# Designing a nanobody against a MarR family regulator

The target is a MarR family transcriptional regulator from Thermoprotei.

Target sequence: MLDEEFEVLYEVLLYPSINVNKLYQSLSGKISKVKLISLIKRLSDLGLIRTVRDPRHKQRIMLFLREDIQALAQRFLIEPINDKGRDVVKEAERLIRSYMEVASSVRDPVAKEFLKKLVTVEVDRLLSLVM

Starting nanobody, numbered sequentially along the chain: QVQLQESGGGLVQAGGSLRLSCAASGNILSIRASGWYRQAPGKEREFVAGISWLGSTNYADSVKGRFTISRDNAKNTVYLQMNSLKPEDTAVYYCAVNKGAYIGPDSEPDYWGQGTQVTVSS

Co-folded model of the target and the binder:
Amino acid sequence: MLDEEFEVLYEVLLYPSINVNKLYQSLSGKISKVKLISLIKRLSDLGLIRTVRDPRHKQRIMLFLREDIQALAQRFLIEPINDKGRDVVKEAERLIRSYMEVASSVRDPVAKEFLKKLVTVEVDRLLSLVM
Amino acid sequence: QVQLQESGGGLVQAGGSLRLSCAASGNILSIRASGWYRQAPGKEREFVAGISWLGSTNYADSVKGRFTISRDNAKNTVYLQMNSLKPEDTAVYYCAVNKGAYIGPDSEPDYWGQGTQVTVSS
């Protein structure tokens, strides 16, 4: 999985229903608009994202992760509420349990690659809080 | 909710250096990207520097080579090291953060600080 492909999927995960213009604004300075459109088409052809016309602005296209991927990926995001108590051990245990379930249940190699990279990014973020 | 507190602004001579700090508090685990914007008198707010969640940095052309953004995740603080300051750098500097992975010129940051004044005299 290209780093740019992961970055697009990560933004769509974090902002479900993000439209293409907002996604470009979020990634501006990193990915050109032409390249972003190409990545969206590739990720859609791979079945990782789906596009839906915005009912409020019919010229705009909204982006979603495939529903099963969204549900699994959501479990790897560090919970915002946990920062009050900062139980790094409990959060690390939760991430490991979620990874074990993904390893046993996901057979799509591209989806598995995304989820593995996501866990790595979130673990790095968690470890940064204790360093 | 996230609260941002800027510090480190002030008056400095041209050619001097200044380091701005932005400490985040509240629901800080929701923050991924951080950046600095500035607004000079009579001008629109403009992007200065950003640091993505993945560690990539980006800078406005006017500050490249002079300004450095960095982040200390253990302290929930982002910094802007400003070197070789010019009178044109005089502005109110705003810290901004995003739940998304990036912050840049066309971004719409989720949270803003109150700003800190930087004044560069000749």

Every structure and outcome here comes from prediction, and none has been measured.

## Design 1

What happens on changing glycine 26 to serine in CDR1, with glycine 104 to tyrosine and serine 107 to arginine in CDR3?

Result: The design ranks worse and cannot be placed reliably on the target. Originally, Ser107 hydrogen-bonds to the backbone of target Gln25, Gly104 grazes target Ser28, and Gly26 has no consistent partner. Larger side chains may crowd CDR3.

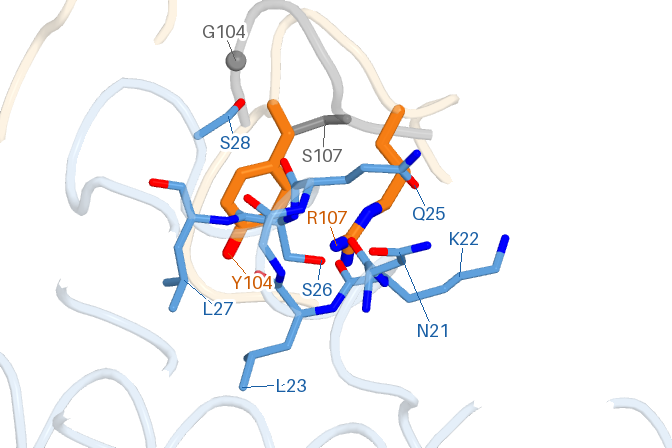
Serine 107 to arginine and glycine 104 to tyrosine near target Gln25 and Ser28, with old side chains gray, new ones orange and target residues blue. In every panel, a dashed line is a polar contact in that particular model; the text follows the consensus of the predictions, so the two can differ.

## Design 2

How do arginine 32 to asparagine (CDR1), tryptophan 53 to tyrosine (CDR2) and lysine 99 to arginine (CDR3) fare together?

Result: They underperform in silico, leaving the binding mode uncertain. In the starting design, Arg32 and Trp53 both hydrogen-bond to target Tyr10, while Lys99 rests against target Tyr15. Arg32 also forms a salt bridge with target Glu122, which neutral asparagine cannot replace.

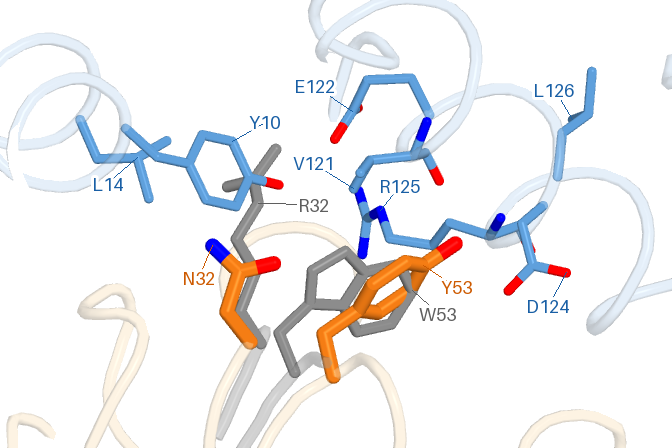
Tryptophan 53 to tyrosine and arginine 32 to asparagine near target Tyr10, Glu122 and Arg125.

## Design 3

What comes of aspartate 106 to glutamate and aspartate 110 to tyrosine, both in CDR3?

Result: The pair is predicted to be harmful, and no dependable complex emerges. Asp106 normally lies against target Gln25 and makes a backbone hydrogen bond to target Ser28, while Asp110 bonds to target Tyr15. Longer side chains may fit these sites poorly.

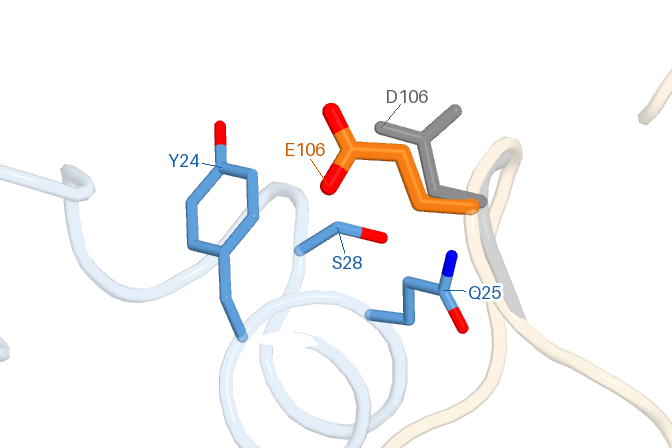
Aspartate 106 to glutamate near target Gln25 and Ser28.

## Design 4

What about serine 30 to asparagine (CDR1), leucine 54 to phenylalanine (CDR2) and serine 107 to alanine (CDR3)?

Result: This combination ranks worse, and its docking is doubtful. Beforehand, Ser30 brushes target Arg125 and Leu54 meets target Glu7 and Val121. Alanine lacks the hydroxyl that Ser107 offers the backbone of target Gln25, though any of the substitutions could be responsible.

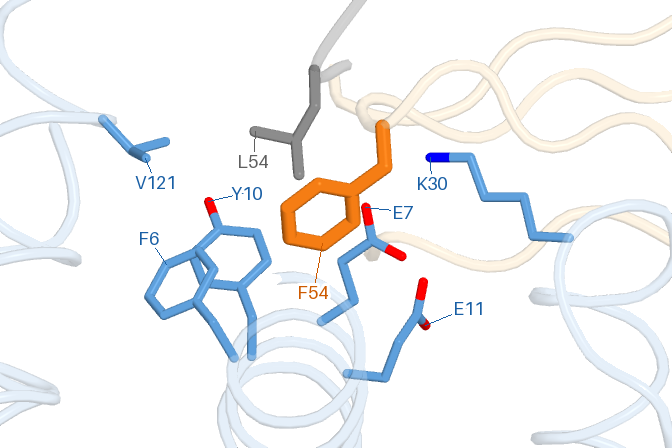
Leucine 54 to phenylalanine near target Phe6, Glu7 and Val121.

## Design 5

How does the nanobody respond to leucine 29 to tyrosine (CDR1), tryptophan 53 to phenylalanine (CDR2) and serine 107 to asparagine (CDR3)?

Result: It underperforms in silico, with no trustworthy placement. Leu29 ordinarily nestles among target Ile78, Pro80 and Leu129, a nonpolar patch that may not suit tyrosine. Phenylalanine cannot make Trp53's hydrogen bond to target Tyr10, and asparagine may alter the bond from position 107 to target Gln25.

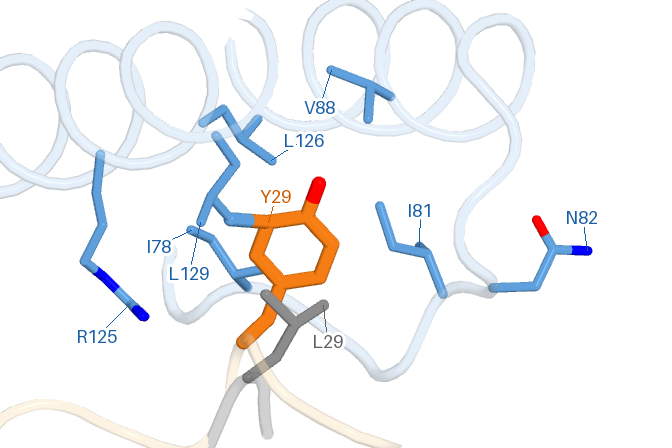
Leucine 29 to tyrosine near target Ile78, Arg125 and Leu129.

## Design 6

What does asparagine 27 to leucine in CDR1 do alone?

Result: The substitution is predicted to be harmful, and the complex becomes uncertain. Asn27 sits against target Pro80, seemingly a reasonable partner for leucine, so the contacts do not explain this outcome.

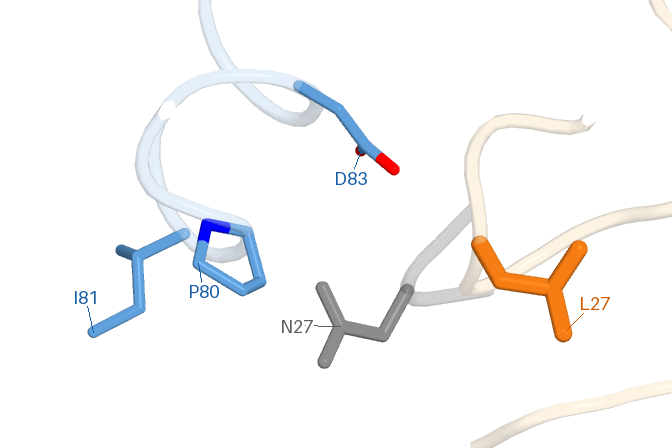
Asparagine 27 to leucine near target Pro80, Ile81 and Asp83.

## Design 7

What follows from isoleucine 31 to aspartate in CDR1?

Result: The design ranks worse and lacks a credible binding mode. Ile31 hydrogen-bonds to target Arg125 through its backbone. Aspartate might seem a natural partner for arginine, but the isoleucine side chain may help shape the loop.

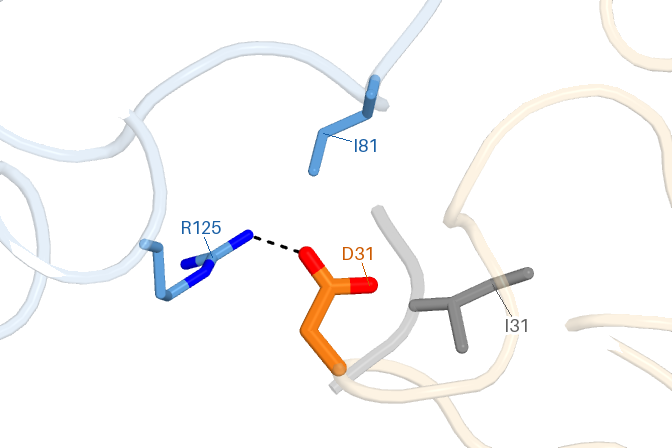
Isoleucine 31 to aspartate near target Ile81 and Arg125.

## Design 8

What is the effect of lysine 99 to asparagine, glycine 100 to glutamine and glutamate 108 to aspartate, all in CDR3?

Result: The trio outperforms the start by a wide margin in silico and becomes the working design. Position 99 leaves target Tyr15 and now skims target Leu14 and Arg125. Gln100 trades glycine's backbone bond with Tyr15 for a bond to the backbone of Leu14, and leans on both. Position 108 loses its salt bridge to target Lys22.

The nanobody also shifts: Ser56 gains a hydrogen bond to target Glu7, Trp53 moves from target Val121 to Ser128, and Ile31 loses its bond to target Arg125. The gain may reflect this overall reseating.

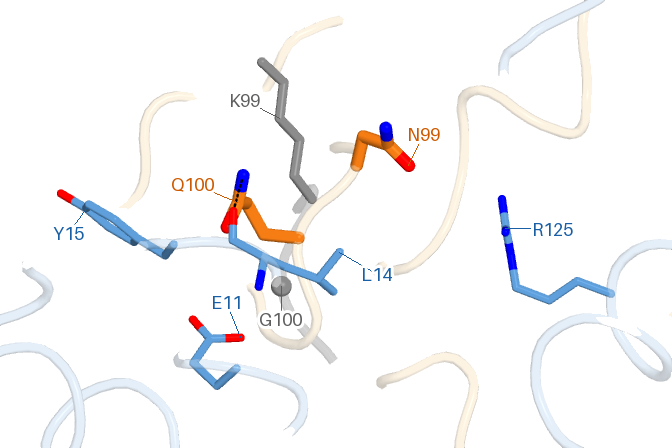
Glycine 100 to glutamine and lysine 99 to asparagine near target Leu14, Tyr15 and Arg125.

## Design 9

How do isoleucine 28 to valine and isoleucine 31 to glycine (CDR1) fare with glutamine 100 to arginine (CDR3)?

Result: They rank far worse, and the fit to the target is unresolved. In the working design, Ile28 touches target Leu129, Ile31 grazes target Arg125, and Gln100 engages target Leu14 and Tyr15. Trimming the isoleucines may loosen CDR1, or arginine may be too bulky.

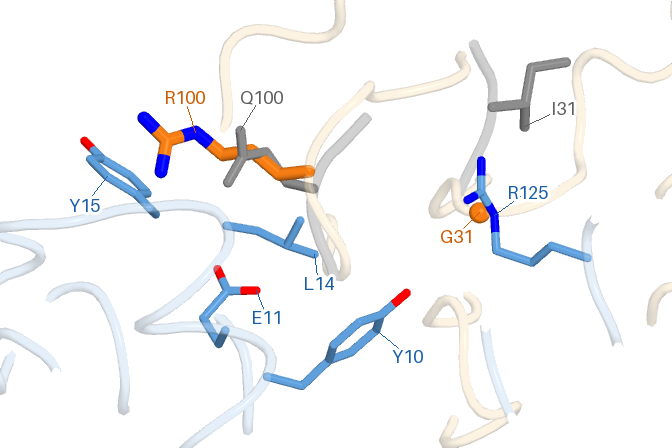
Glutamine 100 to arginine and isoleucine 31 to glycine near target Leu14, Tyr15 and Arg125.

## Design 10

What about arginine 32 to serine (CDR1) with asparagine 58 to leucine (CDR2)?

Result: The pair is predicted to be very harmful, yielding no reliable complex. Asn58 only brushes target Gln25, Ser26 and Ser28. Arg32 is the likelier loss, because serine has neither the charge to pair with target Glu122 nor the length to match its reach to target Tyr10 and Leu14.

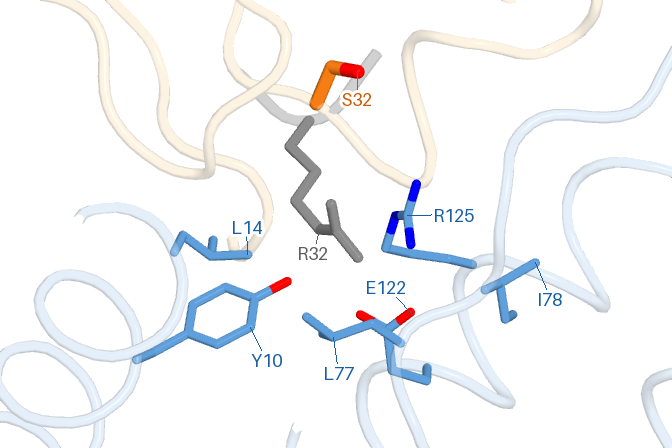
Arginine 32 to serine near target Tyr10, Leu14 and Glu122.

## Design 11

What happens with glutamine 100 to glycine, restoring the original CDR3 residue?

Result: This ranks better and becomes the working design. Glutamine's contacts with target Leu14 and Tyr15 give way to a backbone hydrogen bond to Tyr15. Elsewhere, Asn58 and Lys64 bond to the backbone of target Ser28 and Gly29, respectively, and Pro105 settles against Ser28. Glycine may let the loop sit closer, and Design 8's gain probably comes from one or both of its other substitutions.

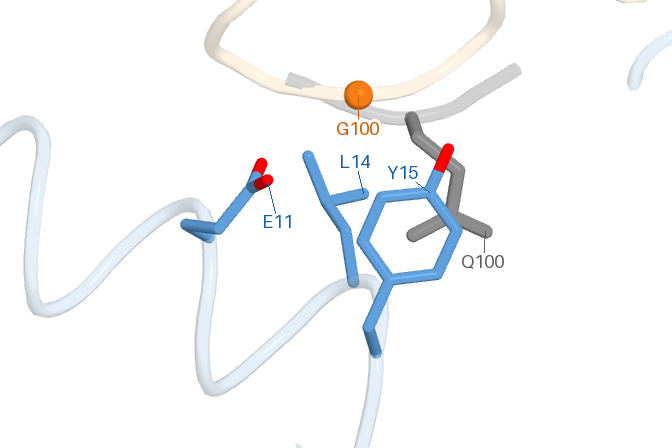
Glutamine 100 to glycine near target Glu11, Leu14 and Tyr15.

## Design 12

What do tryptophan 53 to leucine (CDR2) and tyrosine 102 to lysine (CDR3) bring?

Result: The design underperforms badly in silico. Trp53 hydrogen-bonds to target Asp124 and covers Arg125 and Ser128, whereas leucine loses that bond and lies against target Tyr10, Val121 and Arg125. Lys102 gains a salt bridge to target Glu7 but drops tyrosine's contacts with target Glu11 and Lys30. Ser52 also loses its bond to Glu7. The new charge pair apparently cannot offset these losses.

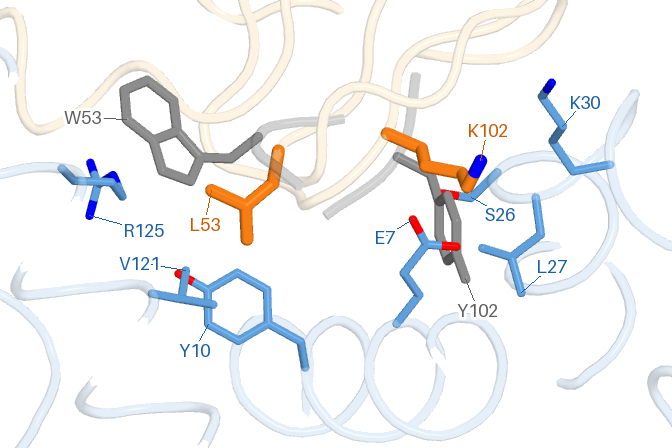
Tyrosine 102 to lysine and tryptophan 53 to leucine near target Glu7, Tyr10, Leu27 and Arg125.

## Design 13

How do leucine 29 to asparagine (CDR1), serine 56 to arginine (CDR2) and glycine 104 to tyrosine (CDR3) combine?

Result: They rank far worse, with no convincing docking. Polar asparagine seems ill suited to Leu29's place against target Leu126 and Leu129. The other substitutions add bulk where Ser56 bonds to target Glu7 and Gly104 skims target Gln25 and Ser26.

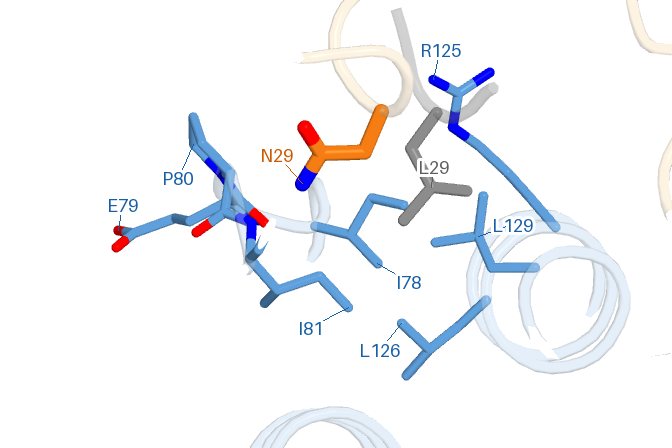
Leucine 29 to asparagine near target Arg125, Leu126 and Leu129.

## Design 14

What comes of asparagine 58 to glycine (CDR2) and tyrosine 102 to leucine (CDR3)?

Result: The pair is predicted to be helpful and is carried into the working design. Gly58 gives up asparagine's bond to target Ser28. Leu102 keeps tyrosine's contacts with target Glu7, Glu11, Ser26 and Leu27, leaves Lys30, and adds a backbone hydrogen bond to Glu11. Framework Phe47 now meets target Ser28 and Asn98 bonds to target Tyr15, though Lys64 loses its bond. Smaller residues may allow a snugger fit, but neither substitution can be credited alone.

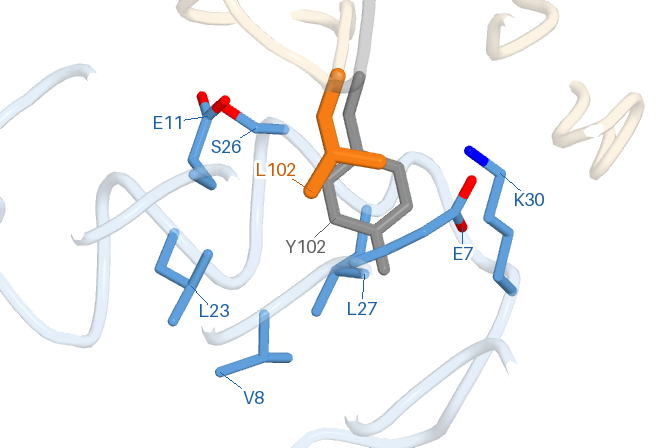
Tyrosine 102 to leucine near target Glu7, Glu11, Ser26 and Leu27.

## Design 15

What about isoleucine 28 to alanine (CDR1), serine 56 to tyrosine (CDR2) and leucine 102 to phenylalanine (CDR3)?

Result: In silico, this design underperforms by a large margin. Ala28 scarcely reaches target Leu129, which isoleucine contacts. Tyr56 lies against target Glu4 and Lys30 but forfeits serine's hydrogen bonds to Glu7 and Lys30, and Asn98 lets go of target Tyr15. Phe102 keeps leucine's contacts, so the other substitutions are the likelier causes.

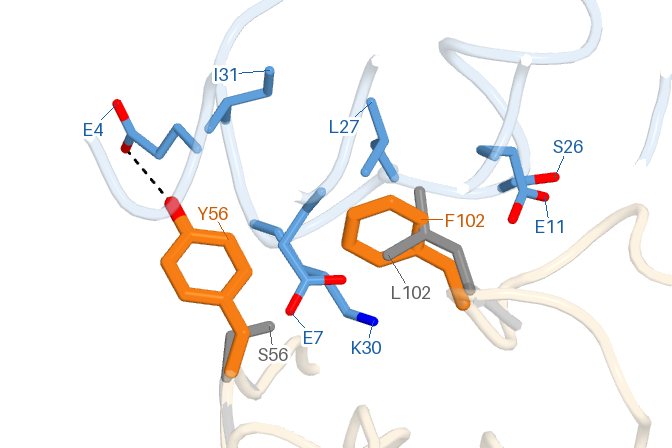
Leucine 102 to phenylalanine and serine 56 to tyrosine near target Glu4, Glu7, Leu27 and Lys30.

## Design 16

How does arginine 32 to tyrosine (CDR1) fare alongside aspartate 106 to asparagine (CDR3)?

Result: The design ranks far worse, and its position on the target is unclear. Asp106 touches target Gln25 and makes a backbone hydrogen bond to target Lys22, contacts that asparagine could plausibly keep. Tyrosine cannot replace Arg32's salt bridge to target Glu122, which again makes position 32 a suspect.

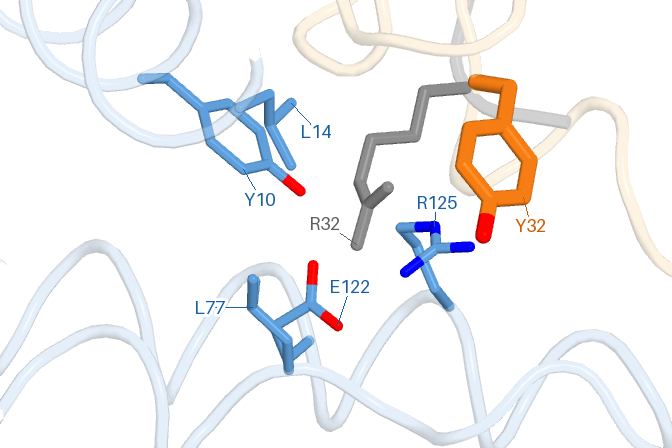
Arginine 32 to tyrosine near target Tyr10, Glu122 and Arg125.

## Design 17

What does isoleucine 31 to tyrosine in CDR1 do alone?

Result: It is predicted to be highly harmful, and no reliable binding mode remains. Ile31 has only glancing contact with target Arg125, too little to explain this. Together with Design 7, the outcome suggests that isoleucine supports the loop's shape.

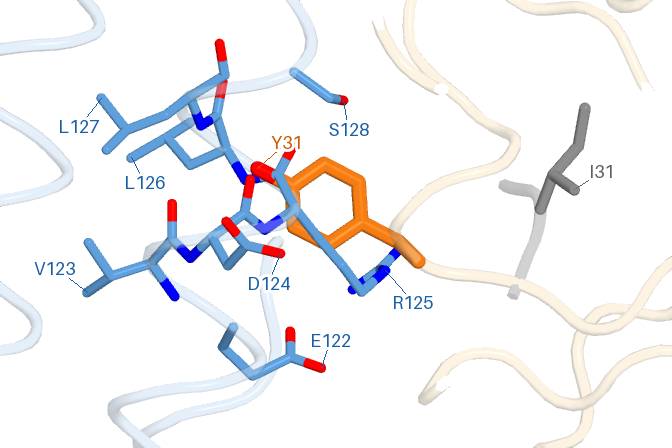
Isoleucine 31 to tyrosine near target Asp124, Arg125 and Ser128.

## Design 18

What happens when leucine 54 to phenylalanine in CDR2 is made by itself?

Result: The design ranks worse. Both side chains rest against target Phe6 and Glu7. Ile28 gains a backbone bond to target Asp83, while Ser56 no longer nestles against target Lys30. The larger ring may nudge CDR2 aside.

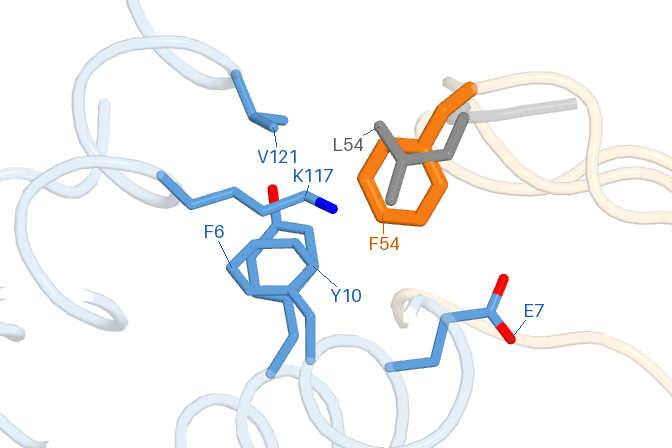
Leucine 54 to phenylalanine near target Phe6, Glu7 and Tyr10.

## What this target wants from a binder

Design 14 is the best overall, ranking far better than the start, with a confidently predicted interface. It carries asparagine 58 to glycine, lysine 99 to asparagine, tyrosine 102 to leucine and glutamate 108 to aspartate.

Final sequence: QVQLQESGGGLVQAGGSLRLSCAASGNILSIRASGWYRQAPGKEREFVAGISWLGSTGYADSVKGRFTISRDNAKNTVYLQMNSLKPEDTAVYYCAVNNGALIGPDSDPDYWGQGTQVTVSS

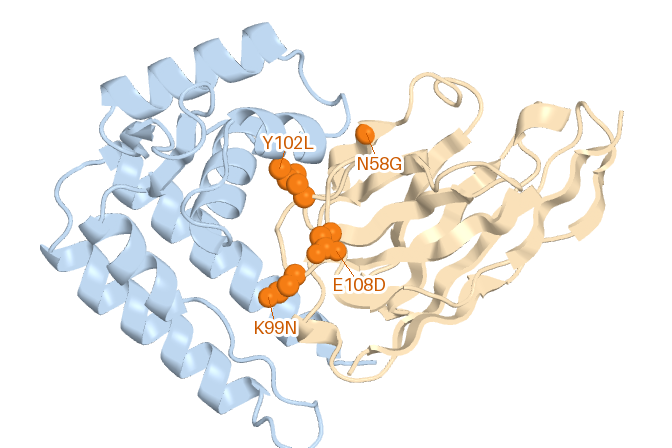
The final complex, with the target pale blue, the nanobody pale orange and side chains that differ from the start as orange spheres.

In CDR1, the predictions favor nonpolar Ile28 and Leu29 against the target's helical Leu129, isoleucine at 31, and Arg32 reaching target Tyr10 and Glu122. Every design replacing Arg32 ranks worse, although each carries other substitutions too.

In CDR2, they favor small hydroxyl side chains at 52 and 56 for bonding to target Glu7, tryptophan at 53 across the helix bearing target Asp124 and Arg125, and leucine at 54 beside target Phe6.

In CDR3, they favor Asn98 and Gly100 bonding to target Tyr15, with Ala101 and Leu102 offering backbone bonds to target Glu11. Pro105 and Asp106 extend the interface to target Gln25.

The predictions argue against aspartate or tyrosine at 31 and phenylalanine at 54, each tested alone. Less directly, they discourage polar residues at 29, bulk at 56 or 104, and trading broad contact for a lone salt bridge.